This site asks a binder to cover exposed hydrocarbon while accommodating the charges and amides around it. The target is a RelE/ParE family toxin of a type II toxin-antitoxin system from Flavobacteriia, and the binder is a nanobody. All structures and changes in binding described here come from computation, with no experimental measurement.

Target: MKSFSIRVLKSAVADLDEAYEYYTDINPKLGERFIKIVNATINDLKKYPYYQIRYDSFRMKVINKFPYVIHYTLDEKKQIVFIYGIRNSYQNPKKYPKV

Starting nanobody: QVQLQESGGGLVQAGGSLRLSCAASGSTYSIKVMGWYRQAPGKEREFVAGIDDDGSTDYADSVKGRFTISRDNAKNTVYLQMNSLKPEDTAVYYCAVSRIPLPVPLRSRKDDFQYWGQGTQVTVSS

A model of the two together, with the target as the first chain:
Amino acid sequence: MKSFSIRVLKSAVADLDEAYEYYTDINPKLGERFIKIVNATINDLKKYPYYQIRYDSFRMKVINKFPYVIHYTLDEKKQIVFIYGIRNSYQNPKKYPKV
Amino acid sequence: QVQLQESGGGLVQAGGSLRLSCAASGSTYSIKVMGWYRQAPGKEREFVAGIDDDGSTDYADSVKGRFTISRDNAKNTVYLQMNSLKPEDTAVYYCAVSRIPLPVPLRSRKDDFQYWGQGTQVTVSS
Repeated sequence: MKSFSIRVLKSAVADLDEAYEYYTDINPKLGERFIKIVNATINDLKKYPYYQIRYDSFRMKVINKFPYVIHYTLDEKKQIVFIYGIRNSYQNPKKYPKV
Repeated sequence: QVQLQESGGGLVQAGGSLRLSCAASGSTYSIKVMGWYRQAPGKEREFVAGIDDDGSTDYADSVKGRFTISRDNAKNTVYLQMNSLKPEDTAVYYCAVSRIPLPVPLRSRKDDFQYWGQGTQVTVSS
């Protein structure tokens, strides 16, 4: 029954805005599909955020059908998922989010 | 680049009404979420009301039943009708907008709004 609350950081909002604009400029329906799938992935993290830690304190969740990954941290005590970035799957790891 | 213009603030006696407006311009994409926040001197900016593009609304408990948020999507404008005003409603009122829909309650989106207005003063005298 426990569900996590979501905090989307300004860096992740900027990432989303950039990607959403990119896909919408190609096709408005593609932009809408992208954001719908991103939000579905975020909703899944509310229920189950316990994916493997990949670097520092960050966990990663692949976004289905798009070459993007959610970078997030977890506060288990407060039951909060902090979304730091939504980054292209092929991004240079040196540019990954940091706490 | 989105720009926000607030209007409608002013001085009013307790029990009175004011209507705030905030027009958003310069967006190439639809505005998904619009909201009102307020900040009294020495206090943190606090949520007042929010509205998404399907018309769903949320209100702070302290204003529910007295304030009504609405929007005109054709004008990209959000309104706050403030009735039964009290001295504790005295604050600078800010509008905020985002073109990013998120699965987060409207009252919890303070830190992920993309654009903020410069604010309009509301002063309620006793």

Numbering is sequential along each chain. The site combines the target's strand residues Ile6 and Val8 with helical surfaces spanning Lys10 to Glu21 and Ile35 to Lys46. The nanobody meets it mainly through CDR3, with additional contacts from CDR1. Each mutant is made from, and compared with, the best design so far, called the incumbent.

## Position 54

D54G is predicted to be strongly deleterious. The binder's Asp54, in CDR2, has no lasting contact with the target, yet the glycine mutant cannot be placed reliably. The contacts do not explain this, though glycine might loosen the loop. The starting design remains the incumbent.

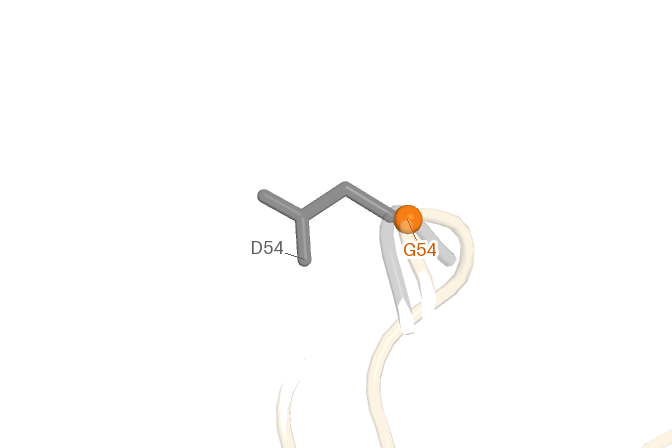
D54G is overlaid on the earlier pose with no target residue near enough to draw, in a scheme where old side chains are gray, new ones orange and target residues blue. Here and below, any dashes link polar atoms that lie close in one sampled model; a bond that most other predictions lack is treated as absent in the text.

## Positions 100 and 104

With I100F+V104I, computed binding goes down sharply. In the incumbent's CDR3, Ile100 lies against the target's Leu16 and Asp17, and Val104 against its Ile6. Both replacements are larger and still hydrophobic, but without a dependable model of the complex, neither can be singled out. The pair is dropped.

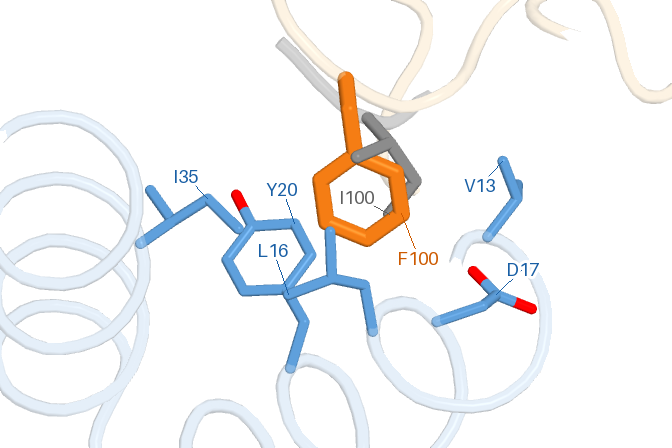
I100F, superposed on the earlier pose, appears with the target's Val13, Leu16, Asp17, Tyr20 and Ile35.

## Positions 100, 104 and 110

I100F+V104I+K110E is expected to be a much weaker binder than the incumbent. It adds a charge reversal at the binder's Lys110, a CDR3 residue with no persistent target contact. The binding geometry is again uncertain, so the added glutamate does not rescue the pair, and the incumbent stands.

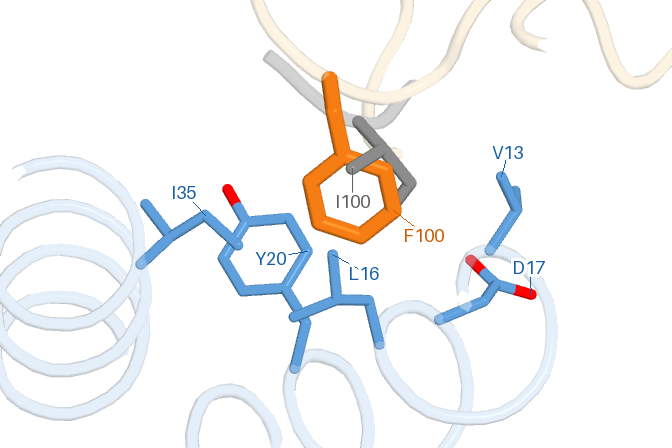
I100F from the triple mutant is laid onto the earlier pose beside the target's Val13, Leu16, Asp17, Tyr20 and Ile35.

## Positions 104, 108 and 112

The modelled interaction gets stronger with V104I+S108D+D112V. The binder's Asp112 only grazes the target's Val8 and Val13, whereas valine settles against both. Replacing a carboxylate with hydrocarbon beside these nonpolar residues is a plausible source of the gain, although no mutant isolates it. Binder position 104 keeps its contact with Ile6, position 108 stays unengaged, and Gln114 loses touch with Val13. All three mutations carry forward.

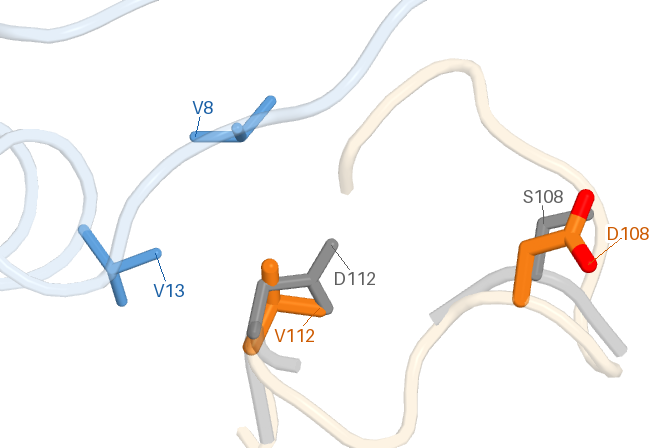
D112V and S108D are shown with the target's Val8 and Val13.

## Positions 29, 101 and 102

Y29D+P101F+L102F has a large negative predicted effect and yields no trustworthy pose. The incumbent's Tyr29, in CDR1, rests on the target's Tyr20, Glu21 and Thr24 and hydrogen-bonds to Asp25, so aspartate there could face repulsion. The phenylalanines may also crowd the places where the binder's Pro101 meets Ile35 and its Leu102 meets Val8. These possibilities cannot be separated, and nothing is kept.

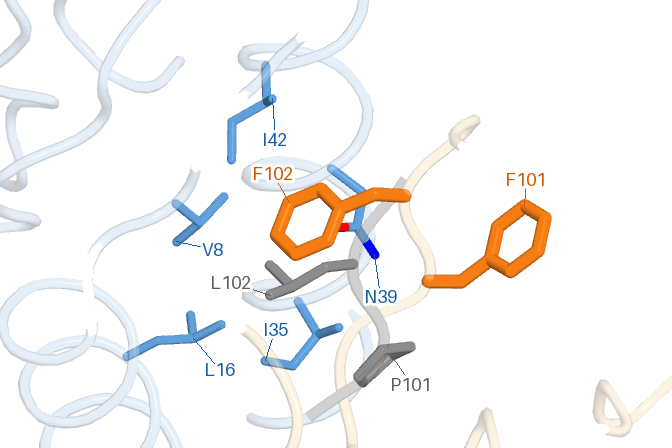
L102F and P101F appear with the target's Val8, Leu16, Ile35, Asn39 and Ile42.

## Positions 100, 101 and 111

Computed binding falls steeply for I100K+P101S+D111Q. The nanobody adopts a different pose, in which its Lys100 forms salt bridges with the target's Asp17 and Glu21 but gives up isoleucine's contacts with Leu16 and Tyr20. Ser101 loses both the Ile35 contact and the backbone hydrogen bond to Asn39. Gln111 reaches the target's Lys10 and Val13, hydrogen-bonding to the former's backbone. The new polar contacts apparently cannot make up for what is lost, and the incumbent stays.

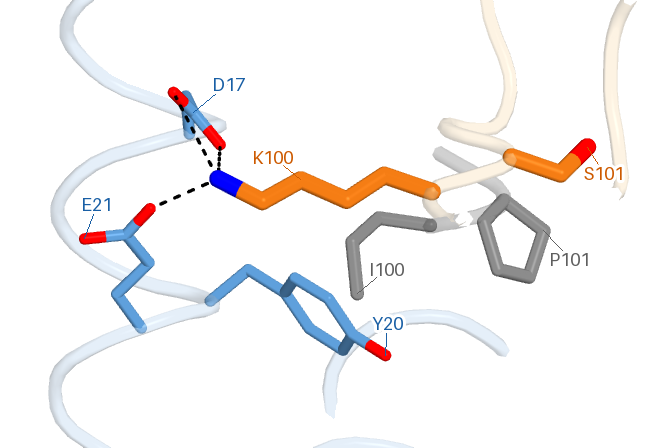
I100K and P101S are drawn with the target's Asp17, Tyr20 and Glu21, with the old binder laid onto the new pose.

## Positions 104 and 114

For I104M+Q114Y, the modelled interaction gets much weaker. Flexible methionine only brushes the target's Ile6 and Val8, where isoleucine sits firmly on Ile6. The binder's Tyr114 covers Val13, Ala14 and Asp17 but lacks glutamine's hydrogen bond to Asp17. Some contacts form elsewhere, while the binder's Pro103 loses its backbone hydrogen bond to Lys46, suggesting that the loop is seated differently. Both mutations are discarded.

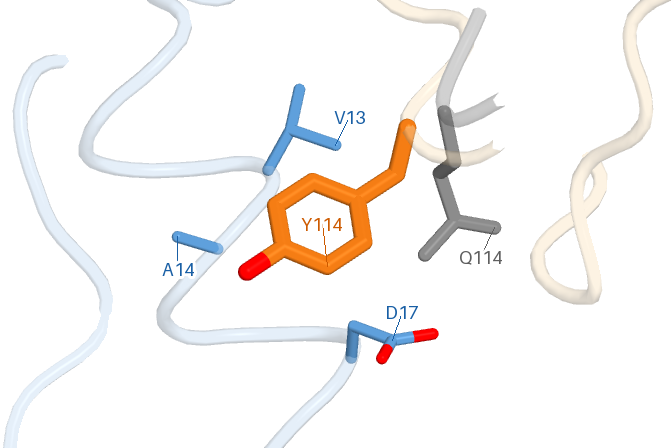
Q114Y is shown beside the target's Val13, Ala14 and Asp17.

## Positions 103 and 104

P103E+I104L is predicted to be deleterious. The incumbent's Pro103 nestles against the target's Asn39, Ile42 and Asn43, with a backbone hydrogen bond to Lys46. Glutamate engages only Asn39 and forms no salt bridge with the lysine. The binder's Leu104 reaches both Ile6 and Val8, while Val112 leaves Val8. Losing proline's compact, rigid ring may be the main cost, but the mutations are not tested apart. The incumbent holds.

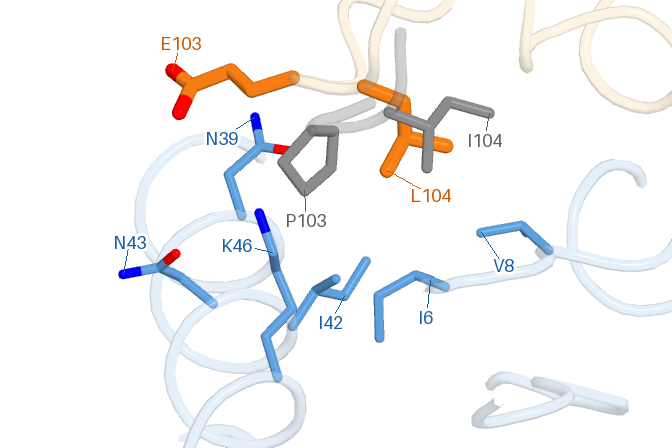
P103E and I104L are drawn with the target's Ile6, Val8, Asn39, Ile42, Asn43 and Lys46.

## Position 99

R99S makes computed binding go down by a wide margin. The binder's Arg99 forms salt bridges with the target's Asp17 and Glu21, acids one helical turn apart. Short, neutral serine pairs with neither and merely skims Tyr20. Because this is a single mutation, it is good evidence that the site favors a long, positive side chain here. Arginine stays.

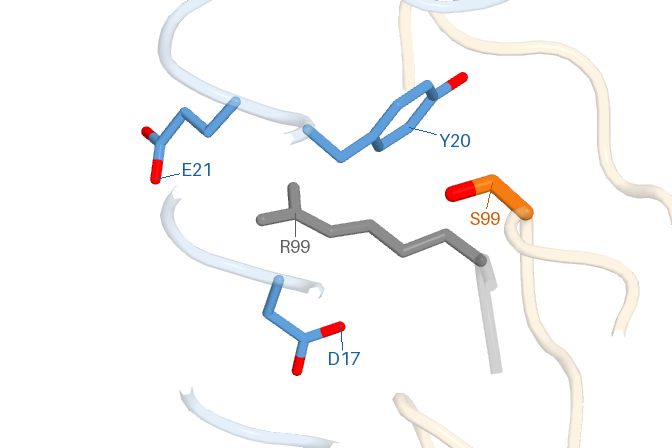
R99S appears with the target's Asp17, Tyr20 and Glu21.

## Positions 29, 111 and 114

Y29S+D111Y+Q114R is expected to be a far weaker binder. Serine gives up all the target contacts of the binder's Tyr29, and Tyr111 makes only glancing contact with Lys10 and Val13. Arg114 turns a hydrogen bond with the target's Asp17 into a salt bridge, but that acid already has a partner in the binder's Arg99, which may limit the benefit. No single mutation can be blamed, and none is retained.

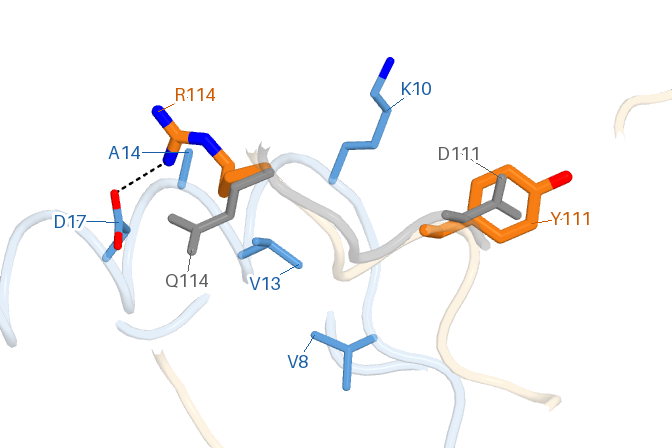
Q114R and D111Y are shown with the target's Val8, Lys10, Val13, Ala14 and Asp17.

## Position 101

The predicted effect of P101N is positive. Asparagine preserves the backbone hydrogen bond to the target's Asn39 and relinquishes proline's contact with Ile35, which the binder's Ile100 now takes up. Releasing the proline constraint may let the loop fit better, though the contacts show no new side-chain bond that would explain a preference for asparagine. This mutant becomes the incumbent.

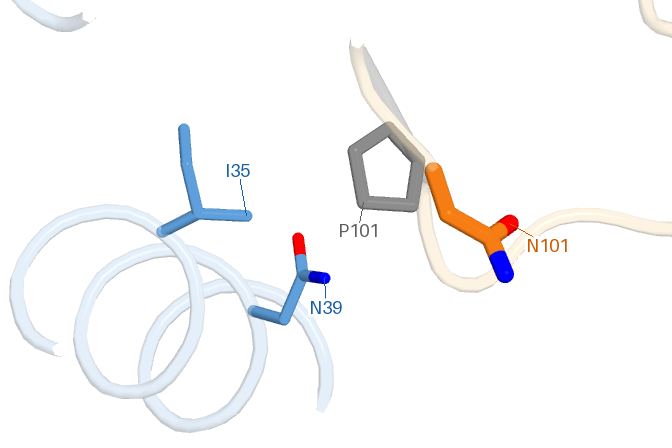
P101N is drawn with the target's Ile35 and Asn39.

## Position 100

I100F on its own is predicted to be neutral. Phenylalanine meets the same target residues as isoleucine, namely Leu16, Asp17, Tyr20 and Ile35, and the binder's Gln114 regains contact with Val13. This largely nonpolar patch seems to have room for a ring without rewarding it here. The incumbent keeps Ile100.

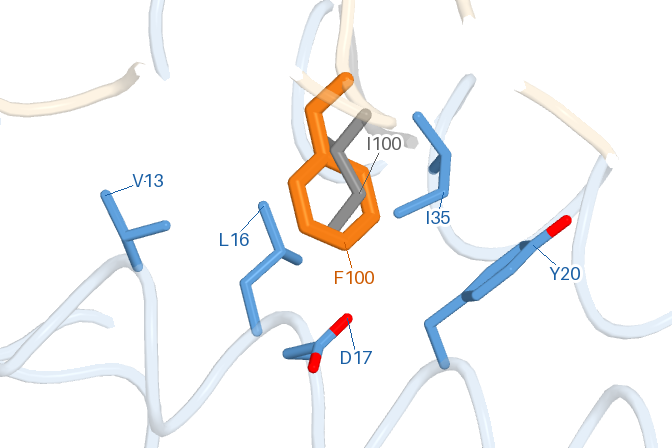
I100F is shown among the target's Val13, Leu16, Asp17, Tyr20 and Ile35.

## Positions 100, 111 and 112

With I100L+D111E+V112F, the modelled interaction weakens greatly. Each new side chain keeps its predecessor's target partners, including Lys10 for Glu111 and Val8 and Val13 for Phe112, so the contacts explain little. The binder's Leu102 does shift from Val8 to Leu16, perhaps displaced by the bulky ring at 112. The mutant is set aside.

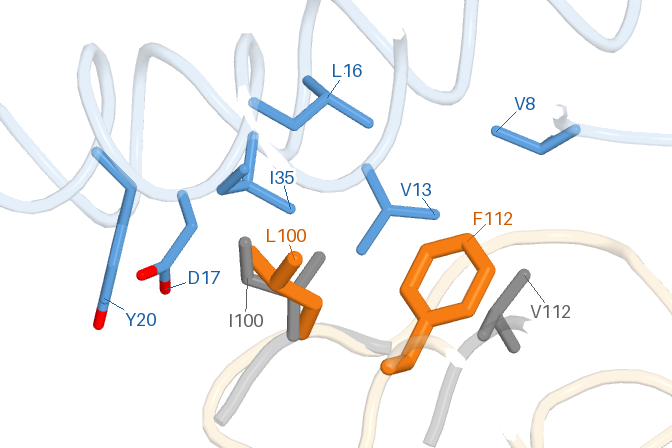
I100L and V112F appear with the target's Val8, Val13, Leu16, Asp17, Tyr20 and Ile35.

## Position 110

K110E leaves computed binding essentially unchanged. Neither lysine nor glutamate at this binder position engages the target consistently, which probably explains why reversing the charge matters so little. Lys110 is retained.

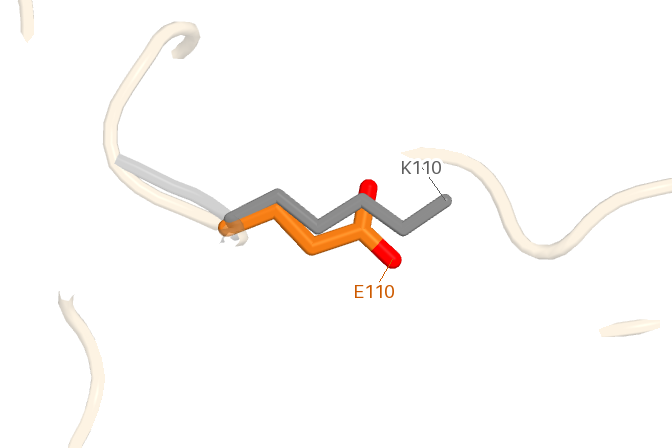
K110E is shown with no target residue close enough to draw.

## Positions 100, 101 and 103

The predicted effect of I100V+N101V+P103S is strongly negative. The binder's shorter Val100 keeps the target's Tyr20 and Ile35 but no longer reaches Leu16 or Asp17. Val101 preserves the backbone bond to Asn39. Ser103 hydrogen-bonds to Asn39, Asn43 and Lys46, yet loses proline's contact with Ile42. The combination suggests that extra hydrogen bonds on an exposed surface are a poor trade for nonpolar coverage. The incumbent is unchanged.

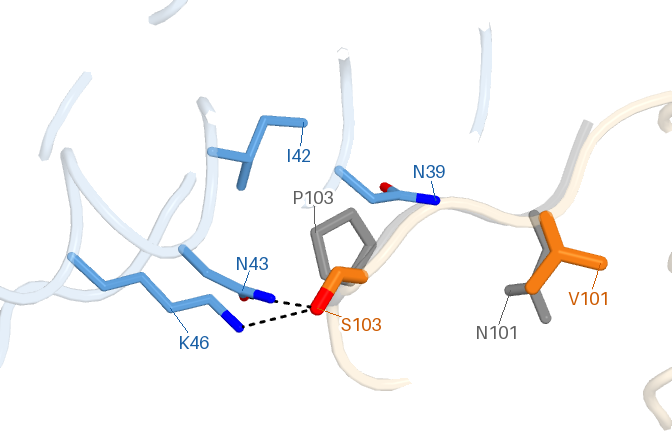
P103S and N101V are drawn with the target's Asn39, Ile42, Asn43 and Lys46.

## Positions 100 and 109

I100F+R109Y is expected to be a stronger binder. The binder's Phe100 adds the target's Val13 to the residues that isoleucine covers, Asp111 gains Leu9, and Gln114 touches Val13. Meanwhile, Tyr29 loses its contacts with Tyr20, Glu21 and Asp25. Since I100F alone is neutral in the same incumbent, the gain appears to need R109Y, alone or together with the ring. Neither residue at 109 engages the target steadily, so the effect may be indirect. Both mutations carry forward.

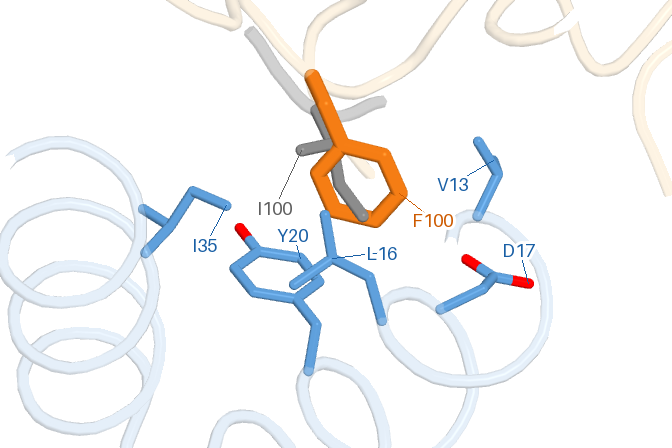
I100F from this double mutant appears with the target's Val13, Leu16, Asp17, Tyr20 and Ile35.

## The resulting design

The best design overall is I100F+P101N+V104I+S108D+R109Y+D112V. It is expected to be a much stronger binder than the starting nanobody, and its interface is modelled with confidence. It even contains I100F+V104I, a pair predicted to be strongly deleterious in the starting design, so a mutation's effect can depend on the surrounding loop.

Final nanobody: QVQLQESGGGLVQAGGSLRLSCAASGSTYSIKVMGWYRQAPGKEREFVAGIDDDGSTDYADSVKGRFTISRDNAKNTVYLQMNSLKPEDTAVYYCAVSRFNLPIPLRDYKDVFQYWGQGTQVTVSS

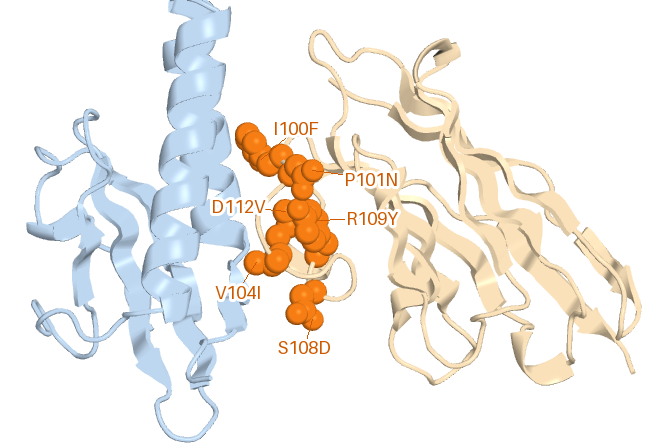
The whole final complex shows the target in pale blue, the binder in pale orange and the side chains that differ from the start as orange spheres.

## What this target wants

The predictions favor an interface carried by CDR3. The clearest preference is for arginine at binder position 99, facing the target's Asp17 and Glu21. Position 100 suits isoleucine or phenylalanine over Leu16, Tyr20 and Ile35. Asparagine is preferred to proline at 101, with its backbone bonded to Asn39, while proline remains the choice at 103, against Ile42 and the neighboring amides.

Aliphatic side chains complete the favored surface: the binder's Leu102 on the target's Val8, Ile104 on Ile6 and Val112 on Val13. Asp111 and Gln114 add contacts around Leu9, Lys10 and Val13. These preferences are less certain because they rest on combined mutations.

The predictions argue against serine at 99 and glycine at 54, despite the latter position's lack of contacts. More tentatively, they discourage shortening or charging position 100, putting aromatic bulk at 102 or 112, and trading nonpolar coverage for additional salt bridges or hydrogen bonds.